The binder, a nanobody, covers a patch of helices and loops where charged side chains surround a few hydrophobic ones. That surface belongs to a Selenomonas DNA-binding transcriptional regulator with an XRE-family helix-turn-helix domain.

Target: MVNNIIGNFFMRRLPALRRERELTRKEIAKGVGVTLGKYDKWEAGKVLPKSEDIARLARFYELSVDAFLGLTAEESEAIHQRLLEDAEKLPPQARKLVLEAMQSESHH

Starting nanobody: QLQLVESGGGLVQAGGSMRLSCAASRNVRSPRGGWHRQAPGKQRELVAKIISDVIGYADSVKGRFTISRDNTKNTVYLQMNSLKVEDTAVYYCAASLRSGPDVYWGQGTQVTVSS

Structure prediction before any mutation:
């Protein structure tokens, strides 16, 4: 259930965000720091982004993780749960990136 | 909710320069988005975009227009040089809040380039 929810989400969400902002796939891949081939596999639902890549995507789009996900509460909760679990296992720099991406937007 | 206010438009002679500003009503960490324009009888088109470290331009304005932003002022700028009559349009800025995916639009500012 959780992996299917996450996989279906990226197949729908990534092309929508890209088209709305009139970005090319190459531009996004460069901004996130991945190969075009890896990004294309995310859009096709063939490979799930890792937690640090989800954080980089949210950072690239300048959205909080919640806004980047734009999901039902169930889908958003599942992805947040995975991100927290993965952050405990990441190197310090990647862990910091993931935790920062999960923070709410500042309103000050 | 996010309010965007464009300023800097007006009348300018062909070959001239003009700088547009787009100020956000709220402190967003990085007001992203871009500038679009709509000439009479035409659809709105992207002119310039700035998203994170990606900057892009429509082919018709490359080399003449420069987008920039000042996050401390929540402001995005469009510097327009070597203006042509075909640049005449209403220019709109667009941005999103970090908390939501929706794109907000300003009211538009008229740019008129006379020969």
């Amino acid at each position: 259930m959780v992996n299917n929810i996450i996989g279906n989400f990226f197949m729908r969400r990534l092309p929508a965000l890209r088209r709305e902002r009139e970005l090319t796939r190459k531009e996004i891949a460069k901004g996130v720091g991945v190969t075009l081939g890896k990004y294309d596999k995310w859009e096709a639902g063939k490979v799930l982004p890792k937690s640090e890549d989800i954080a980089r995507l949210a950072r690239f789009y300048e959205l909080s993780v919640d806004a980047f996900l734009g999901l039902t509460a169930e889908e958003s909760e599942a992805i947040h749960q995975r991100l927290l679990e993965d952050a405990e296992k990441l190197p310090p720099q990647a862990r910091k990136l993931v935790l920062e991406a999960m923070q709410s937007e500042s309103h000050h | 909710q996010l309010q965007l206010v464009e300023s800097g438009g007006g009348l300018v002679q062909a070959g001239g320069s003009m700088r547009l500003s787009c100020a956000a009503s709220r402190n967003v960490r990085s007001p992203r988005g871009g500038w679009h324009r709509q000439a009479p009888g035409k659809q709105r088109e992207l002119v310039a975009k700035i998203i994170s470290d990606v900057i892009g331009y429509a082919d018709s304005v490359k080399g003449r227009f420069t987008i920039s932003r000042d996050n401390t002022k929540n402001t995005v700028y469009l510097q327009m040089n070597s203006l042509k009559v075909e640049d005449t349009a209403v220019y709109y800025c667009a941005a999103s809040l970090r908390s939501g995916p929706d794109v907000y639009w300003g009211q538009g500012t008229q740019v008129t380039v006379s020969s």

All structures and outcomes here come from computation, not measurement. Numbering is sequential along each chain, without an antibody scheme. Every change is made to the binder's running best, initially the starting design, which has no reliably predicted placement on the target.

Trial 1. What happens on changing Arg26 to Tyr in CDR1 and Pro101 to Gln in CDR3, two of the binding loops?

Result: The variant ranks worse. Its placement is also uncertain, so contacts cannot explain why.

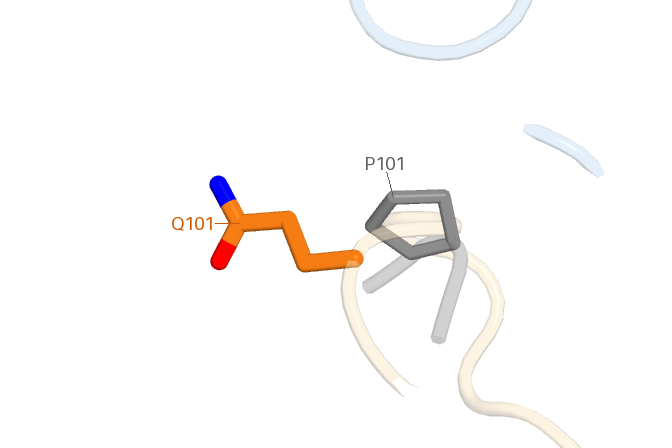
Pro101 to Gln, with the old binder overlaid on the new pose (old side chain gray, new orange); target residues, blue in close-ups, are too distant to appear. The close-ups each come from a single predicted structure, whose polar contacts are dashed; a bond that most other predictions lack is treated as absent in the text.

Trial 2. What does Pro101 to Asp do alone?

Result: The change is predicted to be harmless, but is not kept. Asp101 forms a salt bridge with target Arg13 and rests against Leu63, though repulsion from the target's nearby Glu20 may cancel any benefit.

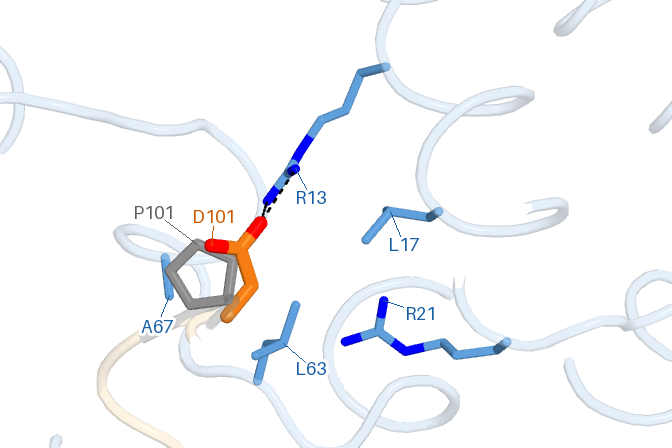
Pro101 to Asp, with target Arg13, Arg21 and Leu63.

Trial 3. How do Ile51 to Trp and Asp53 to Leu fare in CDR2?

Result: They are expected to reduce affinity. The loop gains bulk and loses a charge, but no trustworthy binding geometry shows whether either matters.

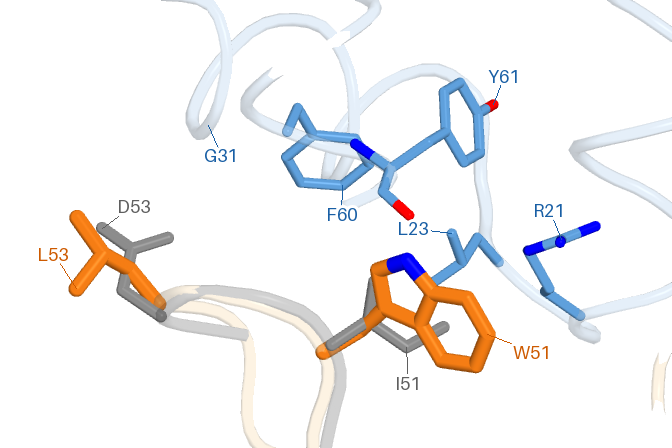
Ile51 to Trp and Asp53 to Leu, with target Leu23, Phe60 and Tyr61.

Trial 4. What follows from Arg32 to Ile in CDR1 and Arg98 to Leu in CDR3?

Result: This is expected to be a weaker binder. Two positive charges give way to hydrophobic groups, and the interface remains unresolved.

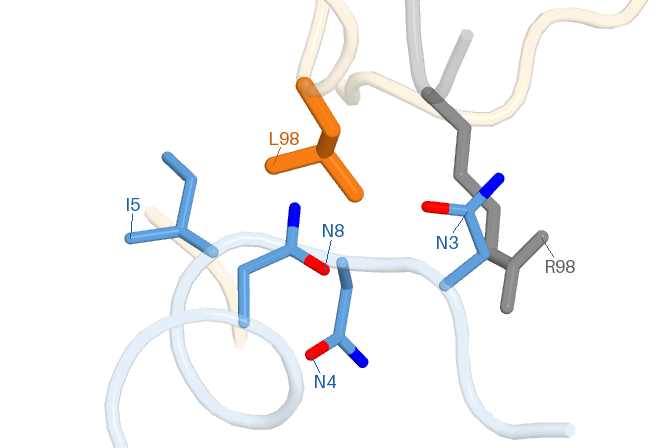
Arg98 to Leu, with the old binder overlaid on the new pose, beside target Asn3, Asn4, Ile5 and Asn8.

Trial 5. What about Ser30 to Leu in CDR1 with Arg98 to Pro?

Result: The pair is inferior by the score. Proline restricts the backbone, but neither change is isolated and there are no dependable contacts to inspect.

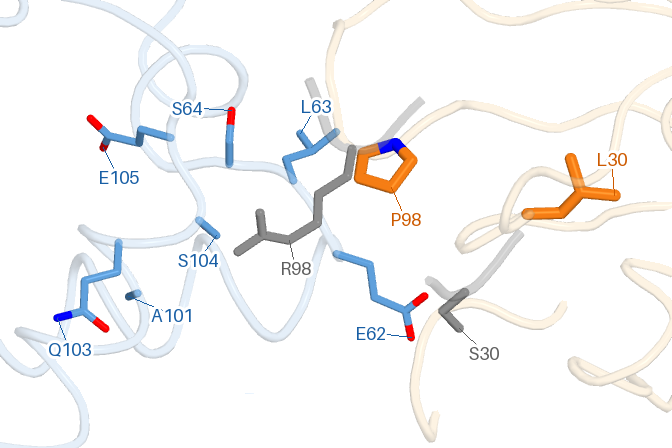
Ser30 to Leu and Arg98 to Pro, with target Glu62, Leu63 and Ser64.

Trial 6. How does Arg98 to Gly, which removes the side chain, compare with the running best?

Result: It ranks worse. The arginine may contribute something, although the uncertain docking cannot show what.

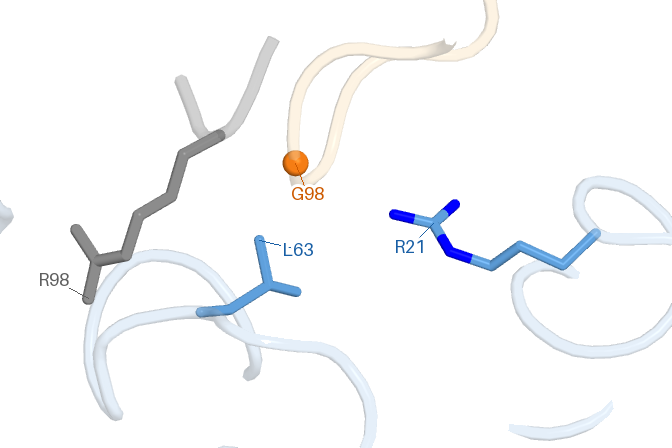
Arg98 to Gly, with the old binder overlaid on the new pose, beside target Arg21 and Leu63.

Trial 7. What comes of Val54 to Leu in CDR2 and Gly100 to Ser in CDR3?

Result: The design ranks far better and becomes the running best. It now has a defined placement, with Leu54 against target Glu27 and Ser100 grazing target Leu63 and Ala67. Leucine's reach or a less flexible CDR3 might help; neither can be credited alone.

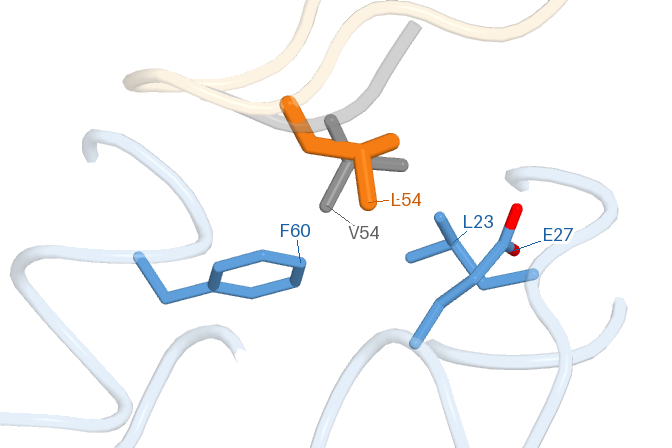
Val54 to Leu, with target Leu23, Glu27 and Phe60.

Trial 8. Binder Pro31, in CDR1, has no lasting target contact, while Leu54 lies against target Glu27. What do Pro31 to Tyr and Leu54 to Lys do?

Result: A much weaker binder is expected. Lysine could in principle pair with that glutamate, but the placement becomes unreliable, leaving the cause open.

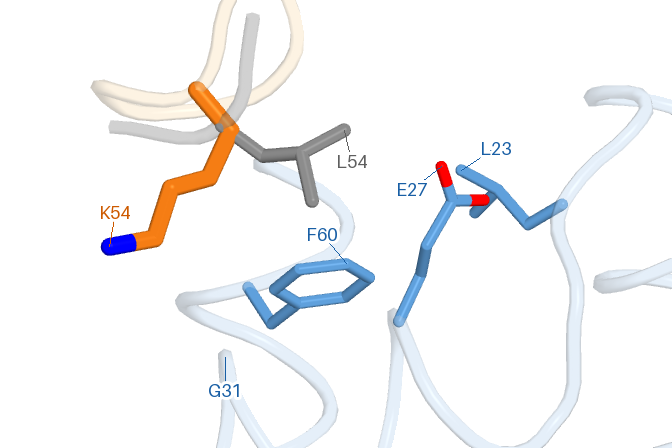
Leu54 to Lys, with target Leu23, Glu27 and Phe60.

Trial 9. Binder Arg98 lies along target Leu63, Ser64, Glu105 and Ser106, and hydrogen-bonds to the target backbone at Ser64, Glu100 and Gln103. How does Arg98 to Glu fare, together with Leu54 to Ile beside target Glu27?

Result: The variant is far inferior by the score. Ile54 touches target Glu27 and Phe60, while Glu98 keeps only the Leu63 contact and the backbone bond to Ser64. The likely cost is losing arginine, which can donate side-chain hydrogen bonds to backbone carbonyls as glutamate cannot.

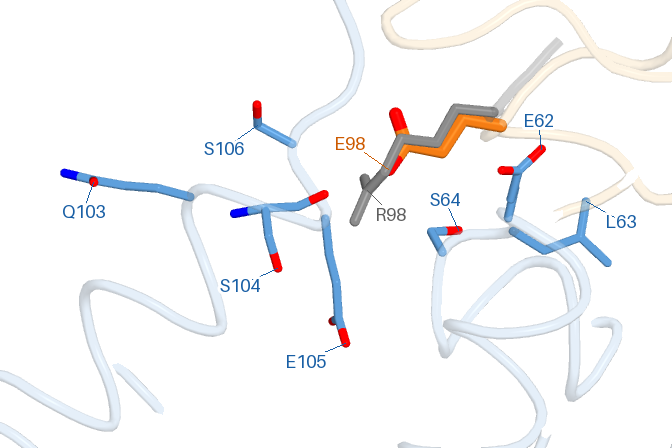
Arg98 to Glu, with target Leu63, Ser64, Gln103 and Glu105.

Trial 10. Binder Pro31 has no steady partner, and Arg32 only brushes target Glu62. What happens with Pro31 to Gly and Arg32 to Tyr?

Result: The pair is predicted to be helpful and is carried forward. Tyr32 rests on target Arg21 and hydrogen-bonds to its backbone, while Gly31 skims target Tyr61 and Glu62. Binder Ile51 gains contact with target Tyr61, and binder Val103 with target Arg21. The added packing may outweigh the hydrogen bond that binder Ser96 loses to that arginine.

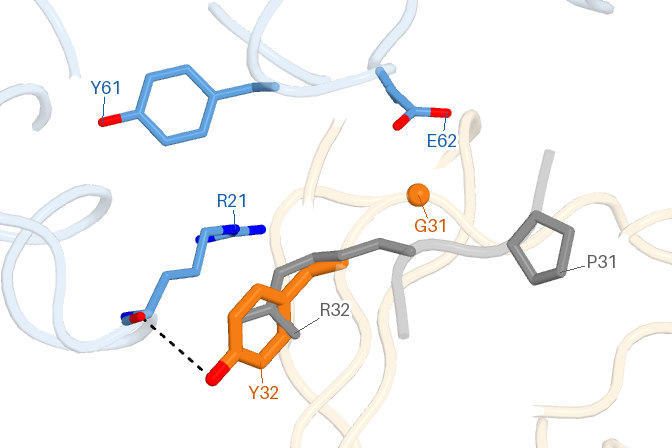
Pro31 to Gly and Arg32 to Tyr, with target Arg21, Tyr61 and Glu62.

Trial 11. In CDR2, Ser52 sits against target Phe60 and hydrogen-bonds through its backbone to target Glu62; in CDR3, Ser96 just reaches target Arg21. What about Ser52 to Ile and Ser96 to Lys?

Result: They are expected to reduce affinity sharply, and no clear binding geometry remains. Isoleucine may crowd a tight spot, or lysine may repel the arginine.

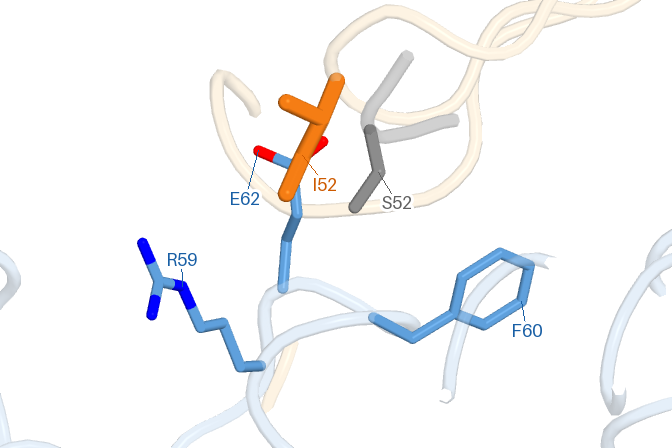
Ser52 to Ile, overlaid on the earlier design's pose, with target Arg59, Phe60 and Glu62.

Trial 12. Binder Ile51 contacts target Phe60 and Tyr61, and Leu54 contacts target Glu27. How do Ile51 to Leu and Leu54 to Val compare?

Result: The variant ranks about the same, and the running best stands. Both positions keep their partners, with Leu51 adding target Glu62 and Val54 adding target Phe60. Binder Lys49 and Ser52 also gain contacts, so similar aliphatic side chains seem tolerated, and more contacts need not mean a better rank.

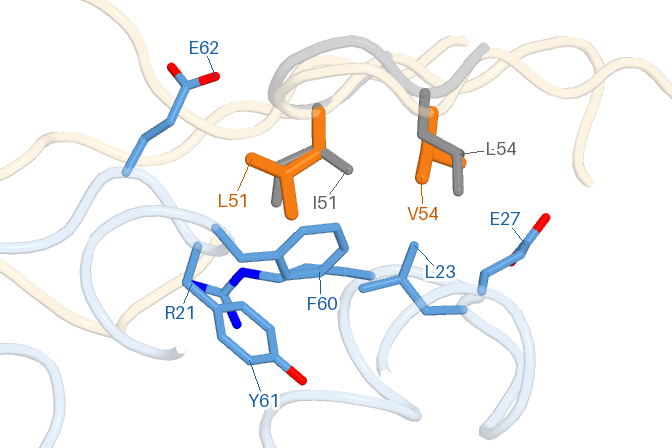
Ile51 to Leu and Leu54 to Val, with target Glu27, Phe60, Tyr61 and Glu62.

Trial 13. Lys49 in CDR2 forms a salt bridge with target Glu27, touches target Leu23 and hydrogen-bonds to the backbone of target Glu22. What does Lys49 to Arg do?

Result: The change is predicted to be harmful. Arg49 makes the same contacts, so they do not explain the difference; perhaps its larger tip fits less comfortably.

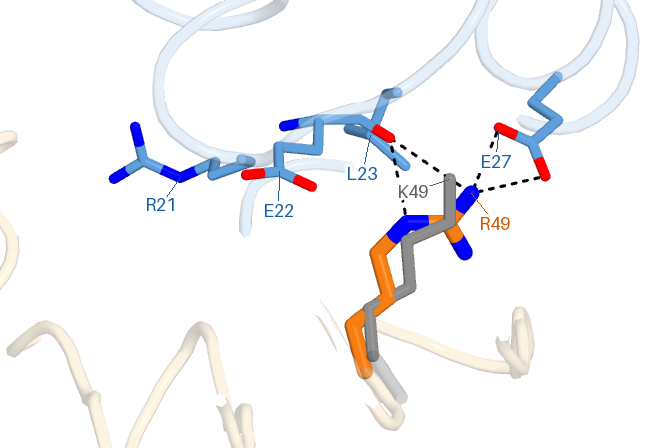
Lys49 to Arg, with target Glu22, Leu23 and Glu27.

Trial 14. Binder Leu54 meets target Glu27, and Arg98 reaches the target's C-terminal stretch. What follows from Leu54 to Pro and Arg98 to Trp?

Result: This design ranks far worse. Pro54 has no stable contact, and binder Ser52 loses its hold on target Phe60 and Glu62. Trp98 lies on target Glu62, Leu63 and Ser64, but loses the bonds to target Glu100 and Gln103. Both loops probably suffer, despite new contacts from binder Ile51 and Ile55.

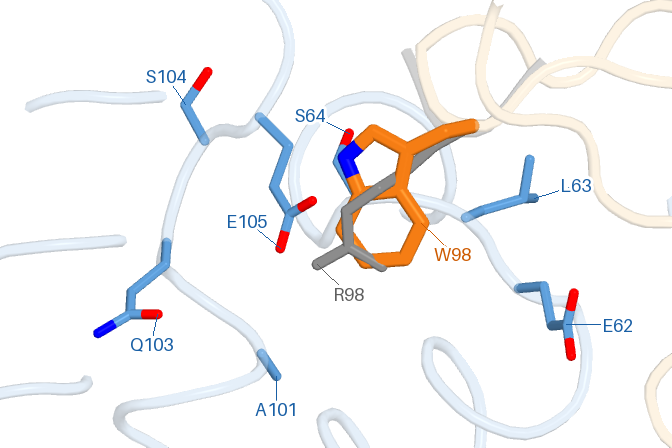
Arg98 to Trp, with target Glu62, Leu63, Ser64 and Gln103.

Trial 15. Binder Tyr32 engages target Arg21, while Lys49 engages target Glu22, Leu23 and Glu27. What comes of Tyr32 to Phe and Lys49 to Gln?

Result: The pair is predicted to be very harmful, and the binder can no longer be placed with confidence. Losing the tyrosine hydroxyl, the lysine charge or both could be responsible.

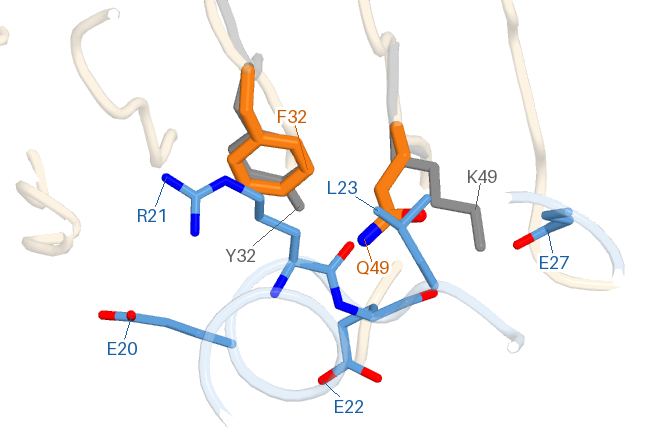
Tyr32 to Phe and Lys49 to Gln, overlaid on the earlier design's pose, with target Arg21, Glu22 and Glu27.

Trial 16. How does Tyr32 to Asp fare, replacing the ring that rests on target Arg21 with an acid?

Result: It is expected to be a far weaker binder, with no dependable placement. This suggests that a ring lying along the arginine is worth more here than a short side chain of opposite charge.

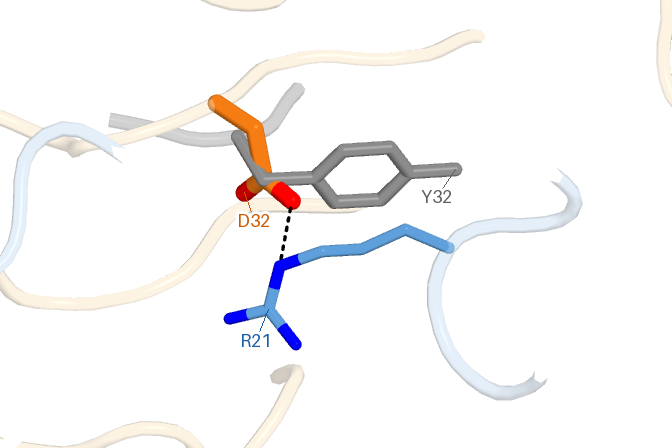
Tyr32 to Asp, with target Arg21.

Trial 17. Binder Lys49 pairs with target Glu27, and Arg98 bonds to the target's backbone. What do Lys49 to Asn and Arg98 to Leu do?

Result: By the score, the variant is far inferior, and its interface is undefined. Both replacements are shorter and uncharged, so either plausibly removes an anchor.

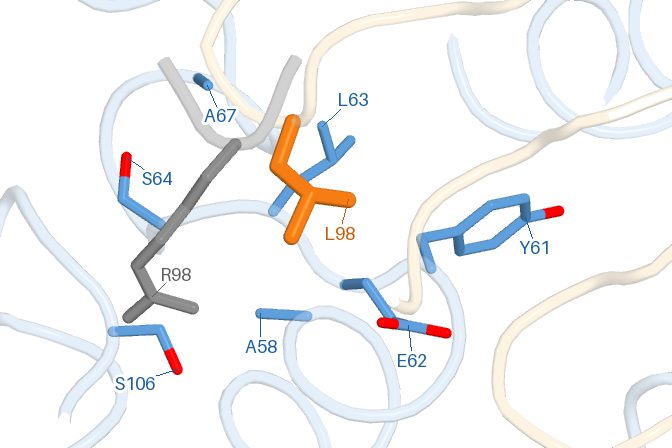
Arg98 to Leu, overlaid on the earlier design's pose, with target Leu63, Ser64 and Ser106.

Trial 18. Binder Ser30 makes only glancing contact with target Glu62. What does Ser30 to Leu do alone?

Result: It is expected to enhance affinity and is kept. Leu30 also just grazes that glutamate, so its contacts do not explain the gain. The poorer ranking in trial 5 may reflect the accompanying proline or the different background.

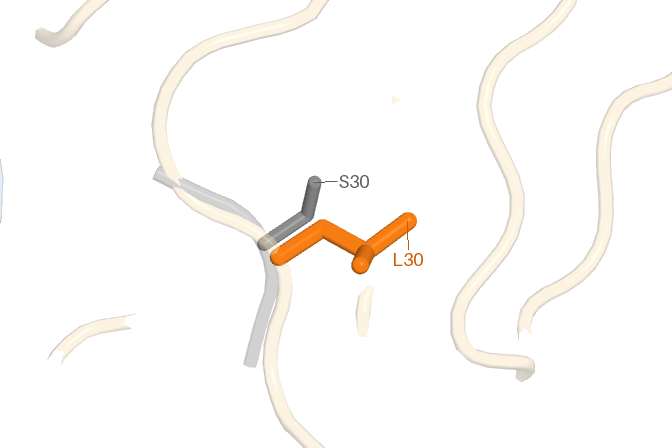
Ser30 to Leu, with no target residue close enough to be drawn.

The overall best is the design from trial 18, which carries Ser30 to Leu, Pro31 to Gly, Arg32 to Tyr, Val54 to Leu and Gly100 to Ser. It ranks far better than the start and has a confidently predicted interface.

Final nanobody: QLQLVESGGGLVQAGGSMRLSCAASRNVRLGYGGWHRQAPGKQRELVAKIISDLIGYADSVKGRFTISRDNTKNTVYLQMNSLKVEDTAVYYCAASLRSSPDVYWGQGTQVTVSS

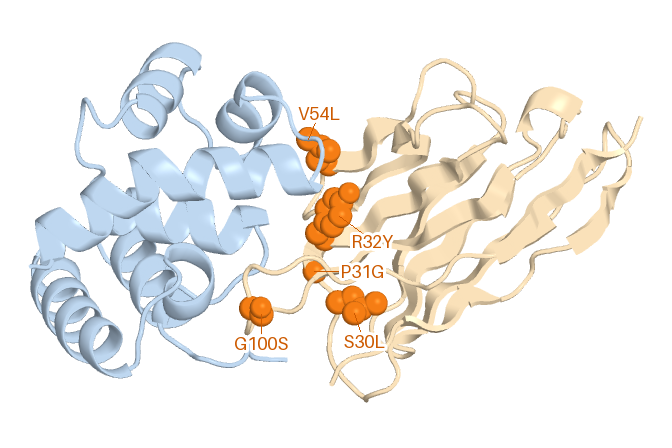
The final complex, with the target pale blue, the binder pale orange and side chains that differ from the start as orange spheres.

Against this target, the predictions favor a binder with two positive anchors: Lys49 paired with target Glu27, and Arg98 bonding to the target backbone at Glu100, Gln103 and Ser104. They favor tyrosine at binder position 32 against target Arg21, and a medium aliphatic side chain at 51 on target Leu23, Phe60 and Tyr61. A small polar residue appears to suit 52, and an aliphatic one 54. Leucine is favored at 30, while Gly31 and Ser100 are supported only as parts of pairs. Binder Arg29 and the framework residues His36, Leu46 and Arg69 add contacts whose importance is untested.

The predictions argue against aspartate at 32, replacing Arg98, or replacing Lys49 even with arginine. On the less certain evidence of paired changes, they also disfavor bulk at 52, lysine at 96, and proline or lysine at 54.